Side-chain replacements in a minibinder against a small metal-binding protein

The target is a small metal-binding protein from Nitrosomonadaceae, with the sequence: MKKPFSCSFIAFAFLAGCSTMDYATDEHEDKALQELGLAVRNAENEDAGGVIAHTEKAKKHLIEENHEHPYTQPFISIYGQFPKAEHDMETFEEMDKAIGEAKKGNFTRAAEAARRASVHLKQKAWSK

The binder is a helical miniprotein of 84 residues that starts as: QEPRELAKRYVREAIEEIRRRQESGSDSSGALRVMRRLTDLAARNRRDPEIQRVWRRVAQYILGGGDDESADAVIRELEALLRA

In silico complex, binder last:
Amino acid sequence: MKKPFSCSFIAFAFLAGCSTMDYATDEHEDKALQELGLAVRNAENEDAGGVIAHTEKAKKHLIEENHEHPYTQPFISIYGQFPKAEHDMETFEEMDKAIGEAKKGNFTRAAEAARRASVHLKQKAWSK
Amino acid sequence: QEPRELAKRYVREAIEEIRRRQESGSDSSGALRVMRRLTDLAARNRRDPEIQRVWRRVAQYILGGGDDESADAVIRELEALLRA
């Protein structure tokens, strides 16, 4: 009996291992992105409770990130405090919209809002 | 209107939104609107240390979620600025 030389599932395991090095200081942002992804999946399943629960968890992670890297102790660095704040405001707005649309049963709009929140959160991570 | 007087107006609006959050736990849309206006003002007045200090305190509360102890302290600090 000869096994095929397909290693595709092994390649997937290797790629998963590479994603965490750049996020060592951004653990809460990674968790928030995970929770927003789950919110999108729950919206696709028309599960309002799931959208709300996972979006609230994402909000909690962003709040914790902003406690660990507070606005009151500005980093003079390359990130710039004002672009960070603009992305945070947009992320929180889209999260609130995802929750509100899910409560109304508007799951297409809830998923779209959760996806836009994820985009703004990624932009925050690379903002200068 | 002078930037510091405008900042004081936004501080008063921020206090109202912080109190509303404490009282009802309602959505954050009002707080985020005030935060956006104050951020625009602070971005245009980067060399004004008082506007920058005000912005950092309000940003930390609104975008850092705040807690009950933090809200009371922030409100007292912001009210003191209005009286100065």

The site is mostly helical. It combines the target's hydrophobic Phe82, Ala85, Met89 and Phe92, the acidic Glu86, Asp88, Glu90, Glu93 and Asp96, and a stretch running from Asn66 and His67 into a loop at Pro70, Tyr71 and Thr72. The binder faces it with helices 2 and 3. All structures and outcomes here are computed predictions, and none has been tested in an experiment. Each round is compared with the parent sequence, meaning the best design up to that point.

Round 1 makes the replacement Gln60→Phe in helix 3. The glutamine hydrogen-bonds to the target backbone at Asn66 and Tyr71 and rests against Pro70 and Thr72. Predicted affinity is sharply reduced. The phenylalanine only grazes target His67, and several contacts elsewhere are lost. The likely reason is that an aromatic ring cannot supply the hydrogen bonds that the amide offers to exposed backbone.

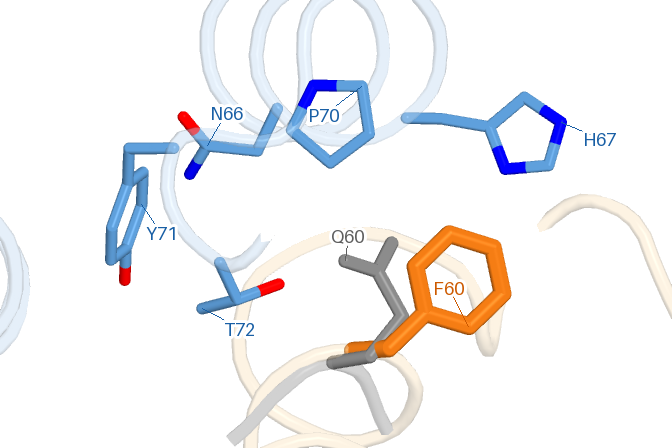
Gln60→Phe, with the old side chain in gray, the new one in orange, and target Asn66, His67, Pro70, Tyr71 and Thr72 in blue. Throughout, dashed lines are the polar contacts of just the one model drawn; a bond that most other predictions lack is treated as absent in the text.

Round 2 combines Leu32→Tyr and Met35→Phe in helix 2 with Trp55→Val in helix 3. Leu32 contacts target Met89, Phe92 and Glu93, Met35 contacts Met89, and Trp55 spans Tyr71, Gln81, Phe82 and Ala85. The model suggests that these replacements may render the binder far less potent at binding. It docks differently, with Tyr32 hydrogen-bonded to target Asp96, Phe35 on Met89 and Val55 against Phe75. Adding bulk to one helix while removing it from the other plausibly spoils the fit, although no single replacement can be blamed.

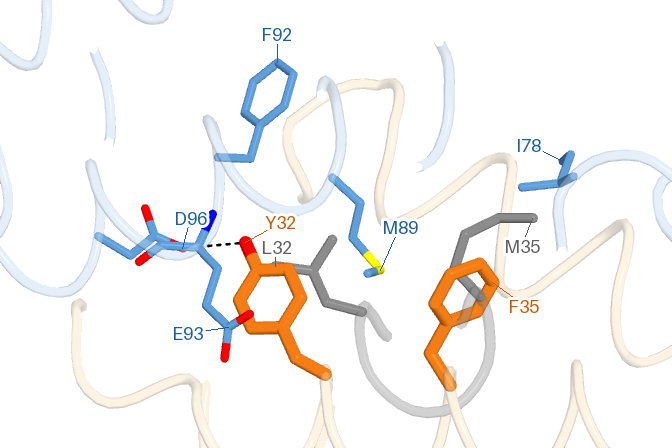
Leu32→Tyr and Met35→Phe, with target Ile78, Met89, Phe92, Glu93 and Asp96.

Round 3 tests Asp67→Ser at a binder loop position with no steady target contact. The variant is predicted to bind about as well as the parent sequence and is not kept. The serine only brushes target His67, apparently too lightly to matter.

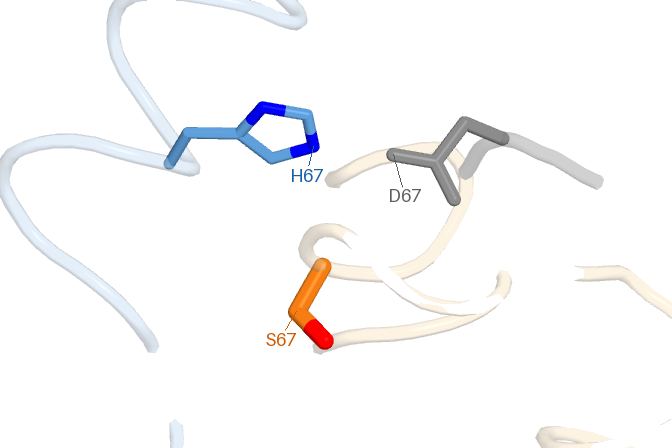
Asp67→Ser near target His67, with the old binder laid onto the new pose.

Round 4 introduces Gln60→Ile, Leu63→Met and Gly65→Gln. Gln60 holds the target backbone, and Gly65, in the following loop, lightly touches target Ile63. Leu63, in helix 3, sits among target Tyr71, Ala85, Asp88, Met89 and Phe92, with its backbone bonded to Asn66. The computed effect on target engagement is a large reduction. Ile60 finds no steady partner, and Met63 loses Tyr71 and Ala85. Gln65 gains hydrogen bonds to target Asn66, Tyr71 and Thr72, but these seem unable to offset the losses. Removing Gln60 probably contributes, as in round 1.

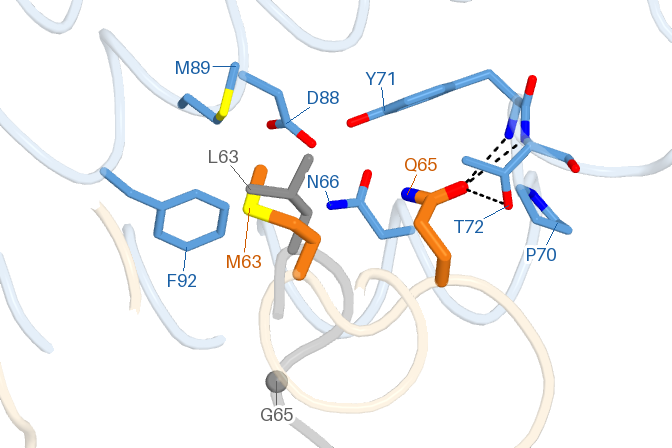
Leu63→Met and Gly65→Gln, with target Asn66, Pro70, Tyr71, Thr72, Asp88, Met89 and Phe92.

Round 5 makes Thr39→Val in helix 2, where the threonine lies against target Met89. Variant and parent sequence come out about equivalent in the prediction, so threonine stays. Valine is similar in shape and keeps the Met89 contact, which suggests that the hydroxyl adds little.

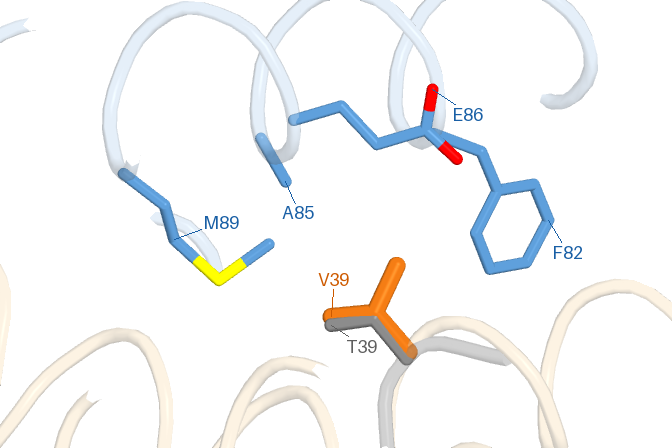
Thr39→Val, with target Phe82, Ala85, Glu86 and Met89.

Round 6 tests Arg36→Leu in helix 2. The arginine runs along target Met89 and forms a salt bridge with Glu93. The model reports severely impaired binding. The binder adopts another pose, with Leu36 against target Asp88 and Met89. Leucine offers hydrophobic contact but no charge, so the salt bridge probably helps to position the helix.

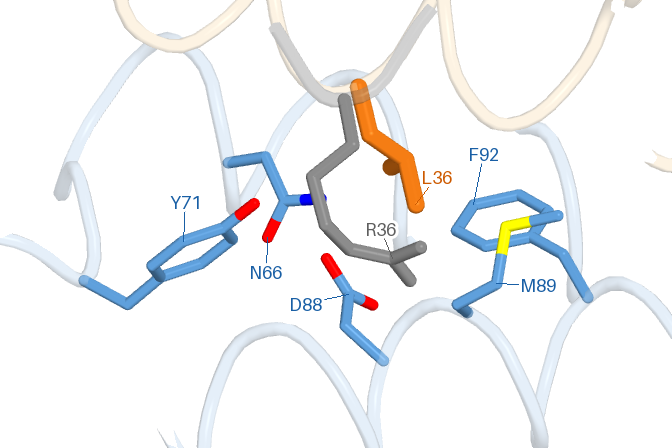
Arg36→Leu, with target Asn66, Tyr71, Asp88, Met89 and Phe92 and the old binder laid onto the new pose.

Round 7 makes Met35→Leu, at another helix 2 position that touches target Met89. Predicted affinity improves, and the variant becomes the parent sequence. Leu35 still contacts Met89, while binder Ser28 loses its hydrogen bond to target Asp96 and binder Asp27 moves near that like charge. These contacts do not explain the gain. One possibility is that the less flexible leucine presents a better-ordered surface.

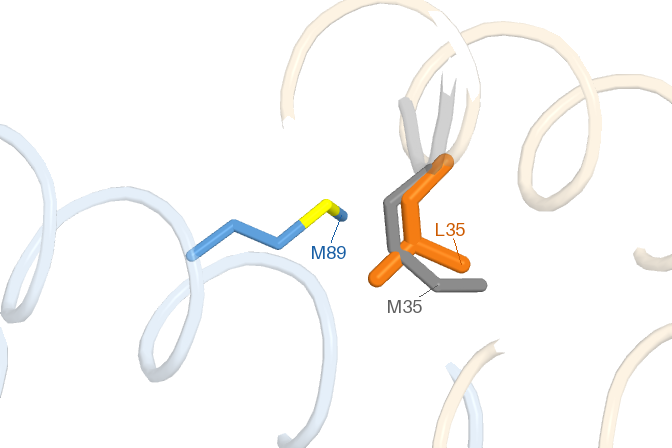
Met35→Leu beside target Met89.

Round 8 combines Asp27→Ile, Arg36→Lys and Ala43→Val. Loop residue Asp27 lies near target Asp96, Arg36 now pairs with both Glu90 and Glu93, and Ala43 in helix 2 touches Phe82. According to the model, this set may make the binder much less potent at binding than the parent sequence. Yet Ile27 reaches target Ile63 and Phe92, Lys36 keeps both salt bridges, and Val43 stays on Phe82. The cost may lie in helix 3, where Trp55, Arg56 and Ala59 all lose contact with target Tyr71. Which replacement causes that shift is unresolved.

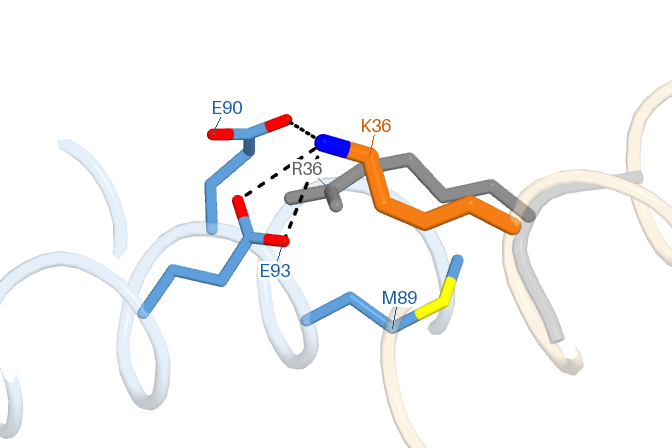
Arg36→Lys, with target Met89, Glu90 and Glu93.

Round 9 introduces Asp40→Arg, Asp67→Ser and Leu81→Phe. Asp40 in helix 2 sits close to the like-charged target Glu86, whereas Asp67 and the helix 4 residue Leu81 have no steady target contact. The variant is a stronger predicted binder, and all three replacements join Leu35 in the parent sequence. Arg40 just reaches Glu86, Ser67 hydrogen-bonds to target His67, and Phe81 stays off the interface. Relief of charge repulsion and the new hydrogen bond are both plausible causes. Neither is isolated, and Asp67→Ser alone makes little difference in round 3.

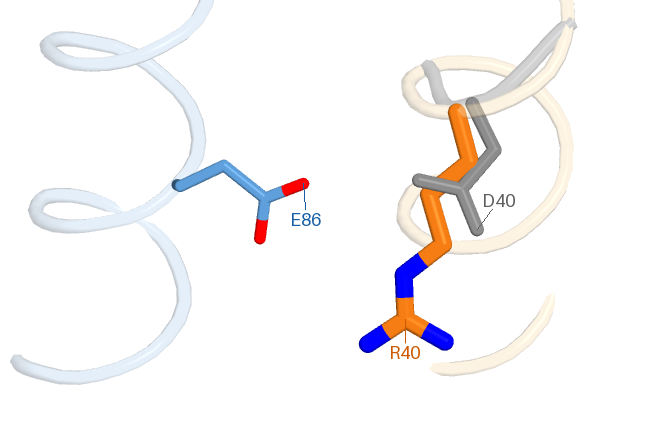
Asp40→Arg beside target Glu86.

Round 10 tests Asp68→Pro, at a loop residue that skims target His67. Modelled engagement is comparable to that of the parent sequence, which is retained. Proline settles against His67, and the backbone of binder Ser67 gains a hydrogen bond to the same residue. Extra contact at this edge of the site appears to bring little.

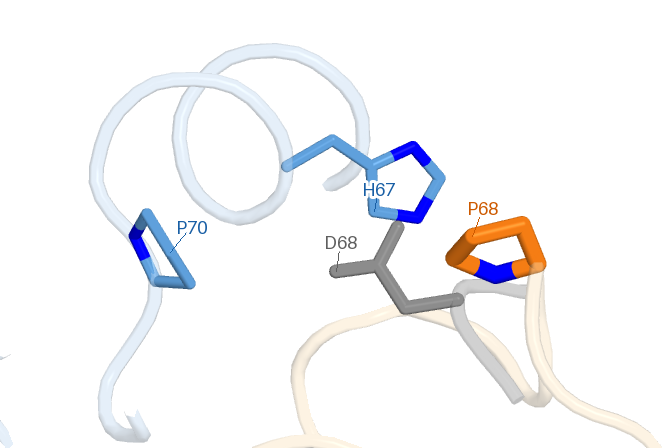
Asp68→Pro, with target His67 and Pro70.

Round 11 makes Leu32→Gln, Arg36→Tyr and Gln52→Tyr. Leu32 covers target Met89, Phe92 and Glu93, Arg36 bridges to Glu90 and Glu93, and Gln52 in helix 3 grazes Phe82. Against the parent sequence, the prediction is far worse. The model cannot place the binder reliably, so no new contacts can be assigned. Losing a hydrophobic contact and the salt bridges together is a reasonable explanation.

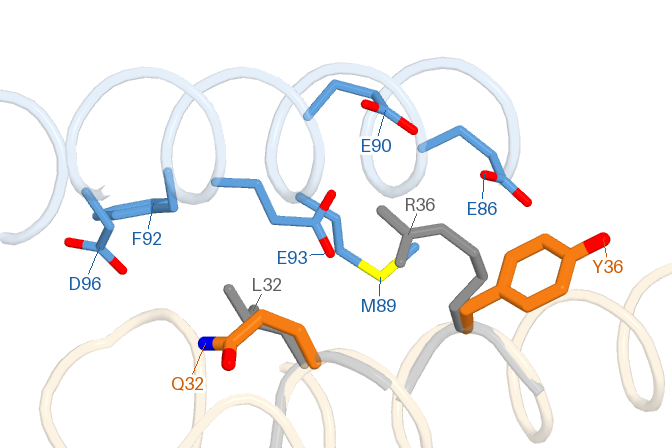
Arg36→Tyr and Leu32→Gln laid onto the earlier design's pose, with target Glu86, Met89, Glu90, Phe92, Glu93 and Asp96.

Round 12 combines Arg56→Lys, Leu63→Asn and Asp68→Asn. Arg56 in helix 3 lies across target Tyr71 and Thr72, Leu63 nests among Tyr71, Asp88, Met89 and Phe92, and Asp68 brushes His67. The model returns greatly impaired binding, again without a dependable arrangement of the complex. A polar asparagine in the largely hydrophobic surroundings of position 63 is the likeliest cause, although it is not tested alone.

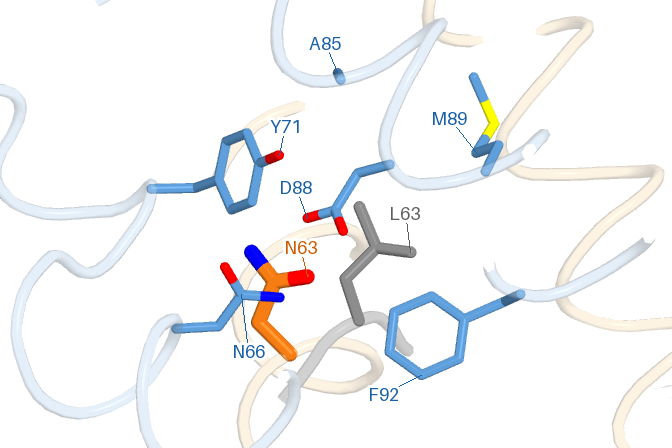
Leu63→Asn laid onto the earlier design's pose, with target Asn66, Tyr71, Ala85, Asp88, Met89 and Phe92.

Round 13 tests Ala42→Ile in helix 2, where the alanine meets target Phe82. Predicted affinity is reduced. Isoleucine keeps that contact, and binder Gln52 and Trp55 gain contact with target Ile78, but binder Thr39 parts from target Met89. The larger, branched side chain may wedge helix 2 away from the centre of the site.

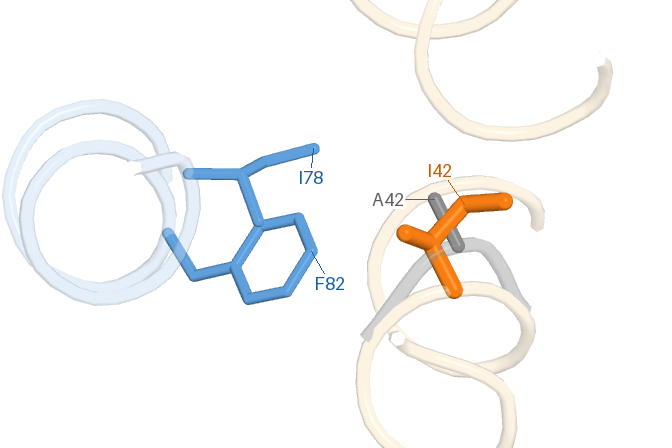
Ala42→Ile, with target Ile78 and Phe82.

Round 14 brings together Asp27→Ile, Thr39→Val and Asp68→Pro. Thr39 contacts target Met89, while the two aspartates lightly touch target Lys59 and His67, respectively. The set is expected to leave the binder about equally potent at binding and is not adopted. Val39 contacts target Ala85 as well as Met89, and Ile27 and Pro68 only skim Asp96 and His67. The tolerance of Ile27 here hints that the loss in round 8 involves Lys36 or Val43.

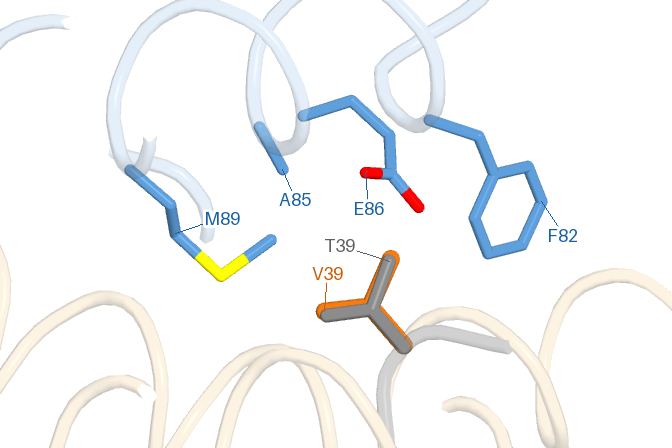
Thr39→Val, with target Phe82, Ala85, Glu86 and Met89.

Round 15 makes Thr39→Val, Gln60→Asn and Ala80→Glu. Thr39 rests on target Met89, Gln60 bonds to the backbone of target Asn66 and Tyr71, and Ala80 in helix 4 has no steady target contact. The variant is computed to be a roughly equivalent binder, and the parent sequence stands. Val39 again reaches Ala85, Glu80 remains out of contact, and binder Leu63 loses Tyr71 and Met89. Asn60 keeps the hydrogen bond to the Tyr71 backbone, which may explain why this variant holds up while those carrying Phe60 or Ile60 do not.

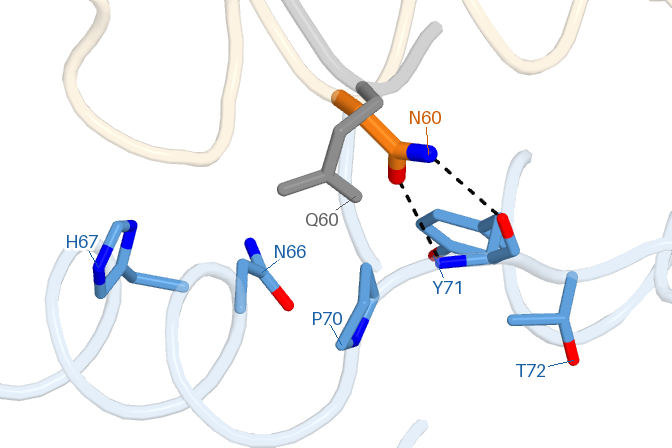
Gln60→Asn, with target Asn66, His67, Pro70, Tyr71 and Thr72.

Round 16 applies Thr39→Val alone to the current parent sequence, in which the threonine still touches target Met89. The model indicates essentially unaltered binding, and the replacement is not kept. Valine adds a contact with target Ala85, and binder Arg40 settles against target Glu86. As in round 5, either small branched residue seems to suit the position.

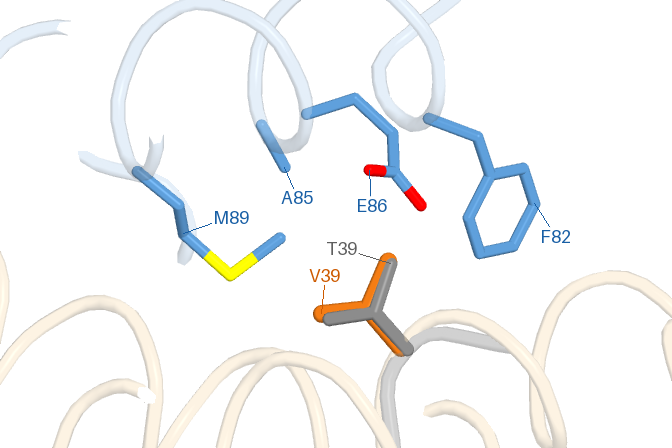
Thr39→Val, with target Phe82, Ala85, Glu86 and Met89.

The best design overall comes from round 9 and carries Met35→Leu, Asp40→Arg, Asp67→Ser and Leu81→Phe. It is predicted to bind better than the starting design, and its interface is modelled with confidence. Its sequence is: QEPRELAKRYVREAIEEIRRRQESGSDSSGALRVLRRLTRLAARNRRDPEIQRVWRRVAQYILGGGSDESADAVIRELEAFLRA

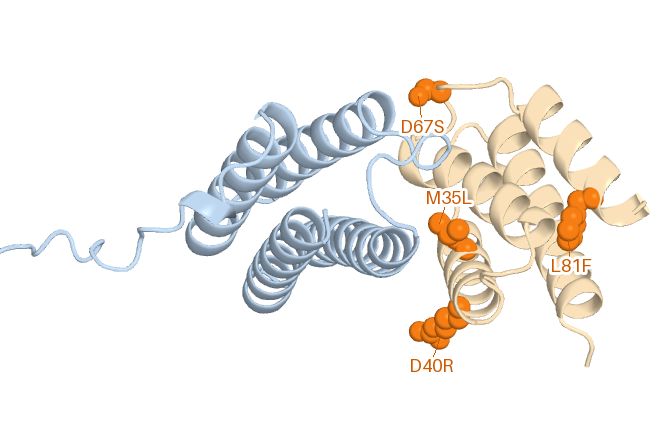
The whole final complex, with the target in pale blue, the binder in pale orange and the side chains that differ from the start as orange spheres.

The predictions favor a binder that surrounds target Met89 with aliphatic side chains, namely leucines at positions 32, 35 and 63 and threonine or valine at 39. Leu35 is the only gain isolated by a single replacement. Support for Leu32 and Leu63 comes from combined replacements, as does support for the large aromatic Trp55 against target Phe82. Beside that phenylalanine, the binder's small Ala42 is preferred to isoleucine, and the same need for a small residue may apply at 43.

Around this hydrophobic centre, the predictions favor Arg36 paired with target Glu90 and Glu93, and an amide side chain at 60 that bonds to the target backbone at Tyr71. Arg40 near target Glu86 and Ser67 near target His67 are favored as part of a set with Phe81, while binder loop positions 27 and 68 appear tolerant. The changes to avoid are a hydrophobic residue at 60, loss of the positive charge at 36 and added bulk at 42. On less direct evidence, the predictions also disfavor polar residues at 32 or 63, a small residue at 55, and an acidic residue at 40 facing the target's own acidic surface.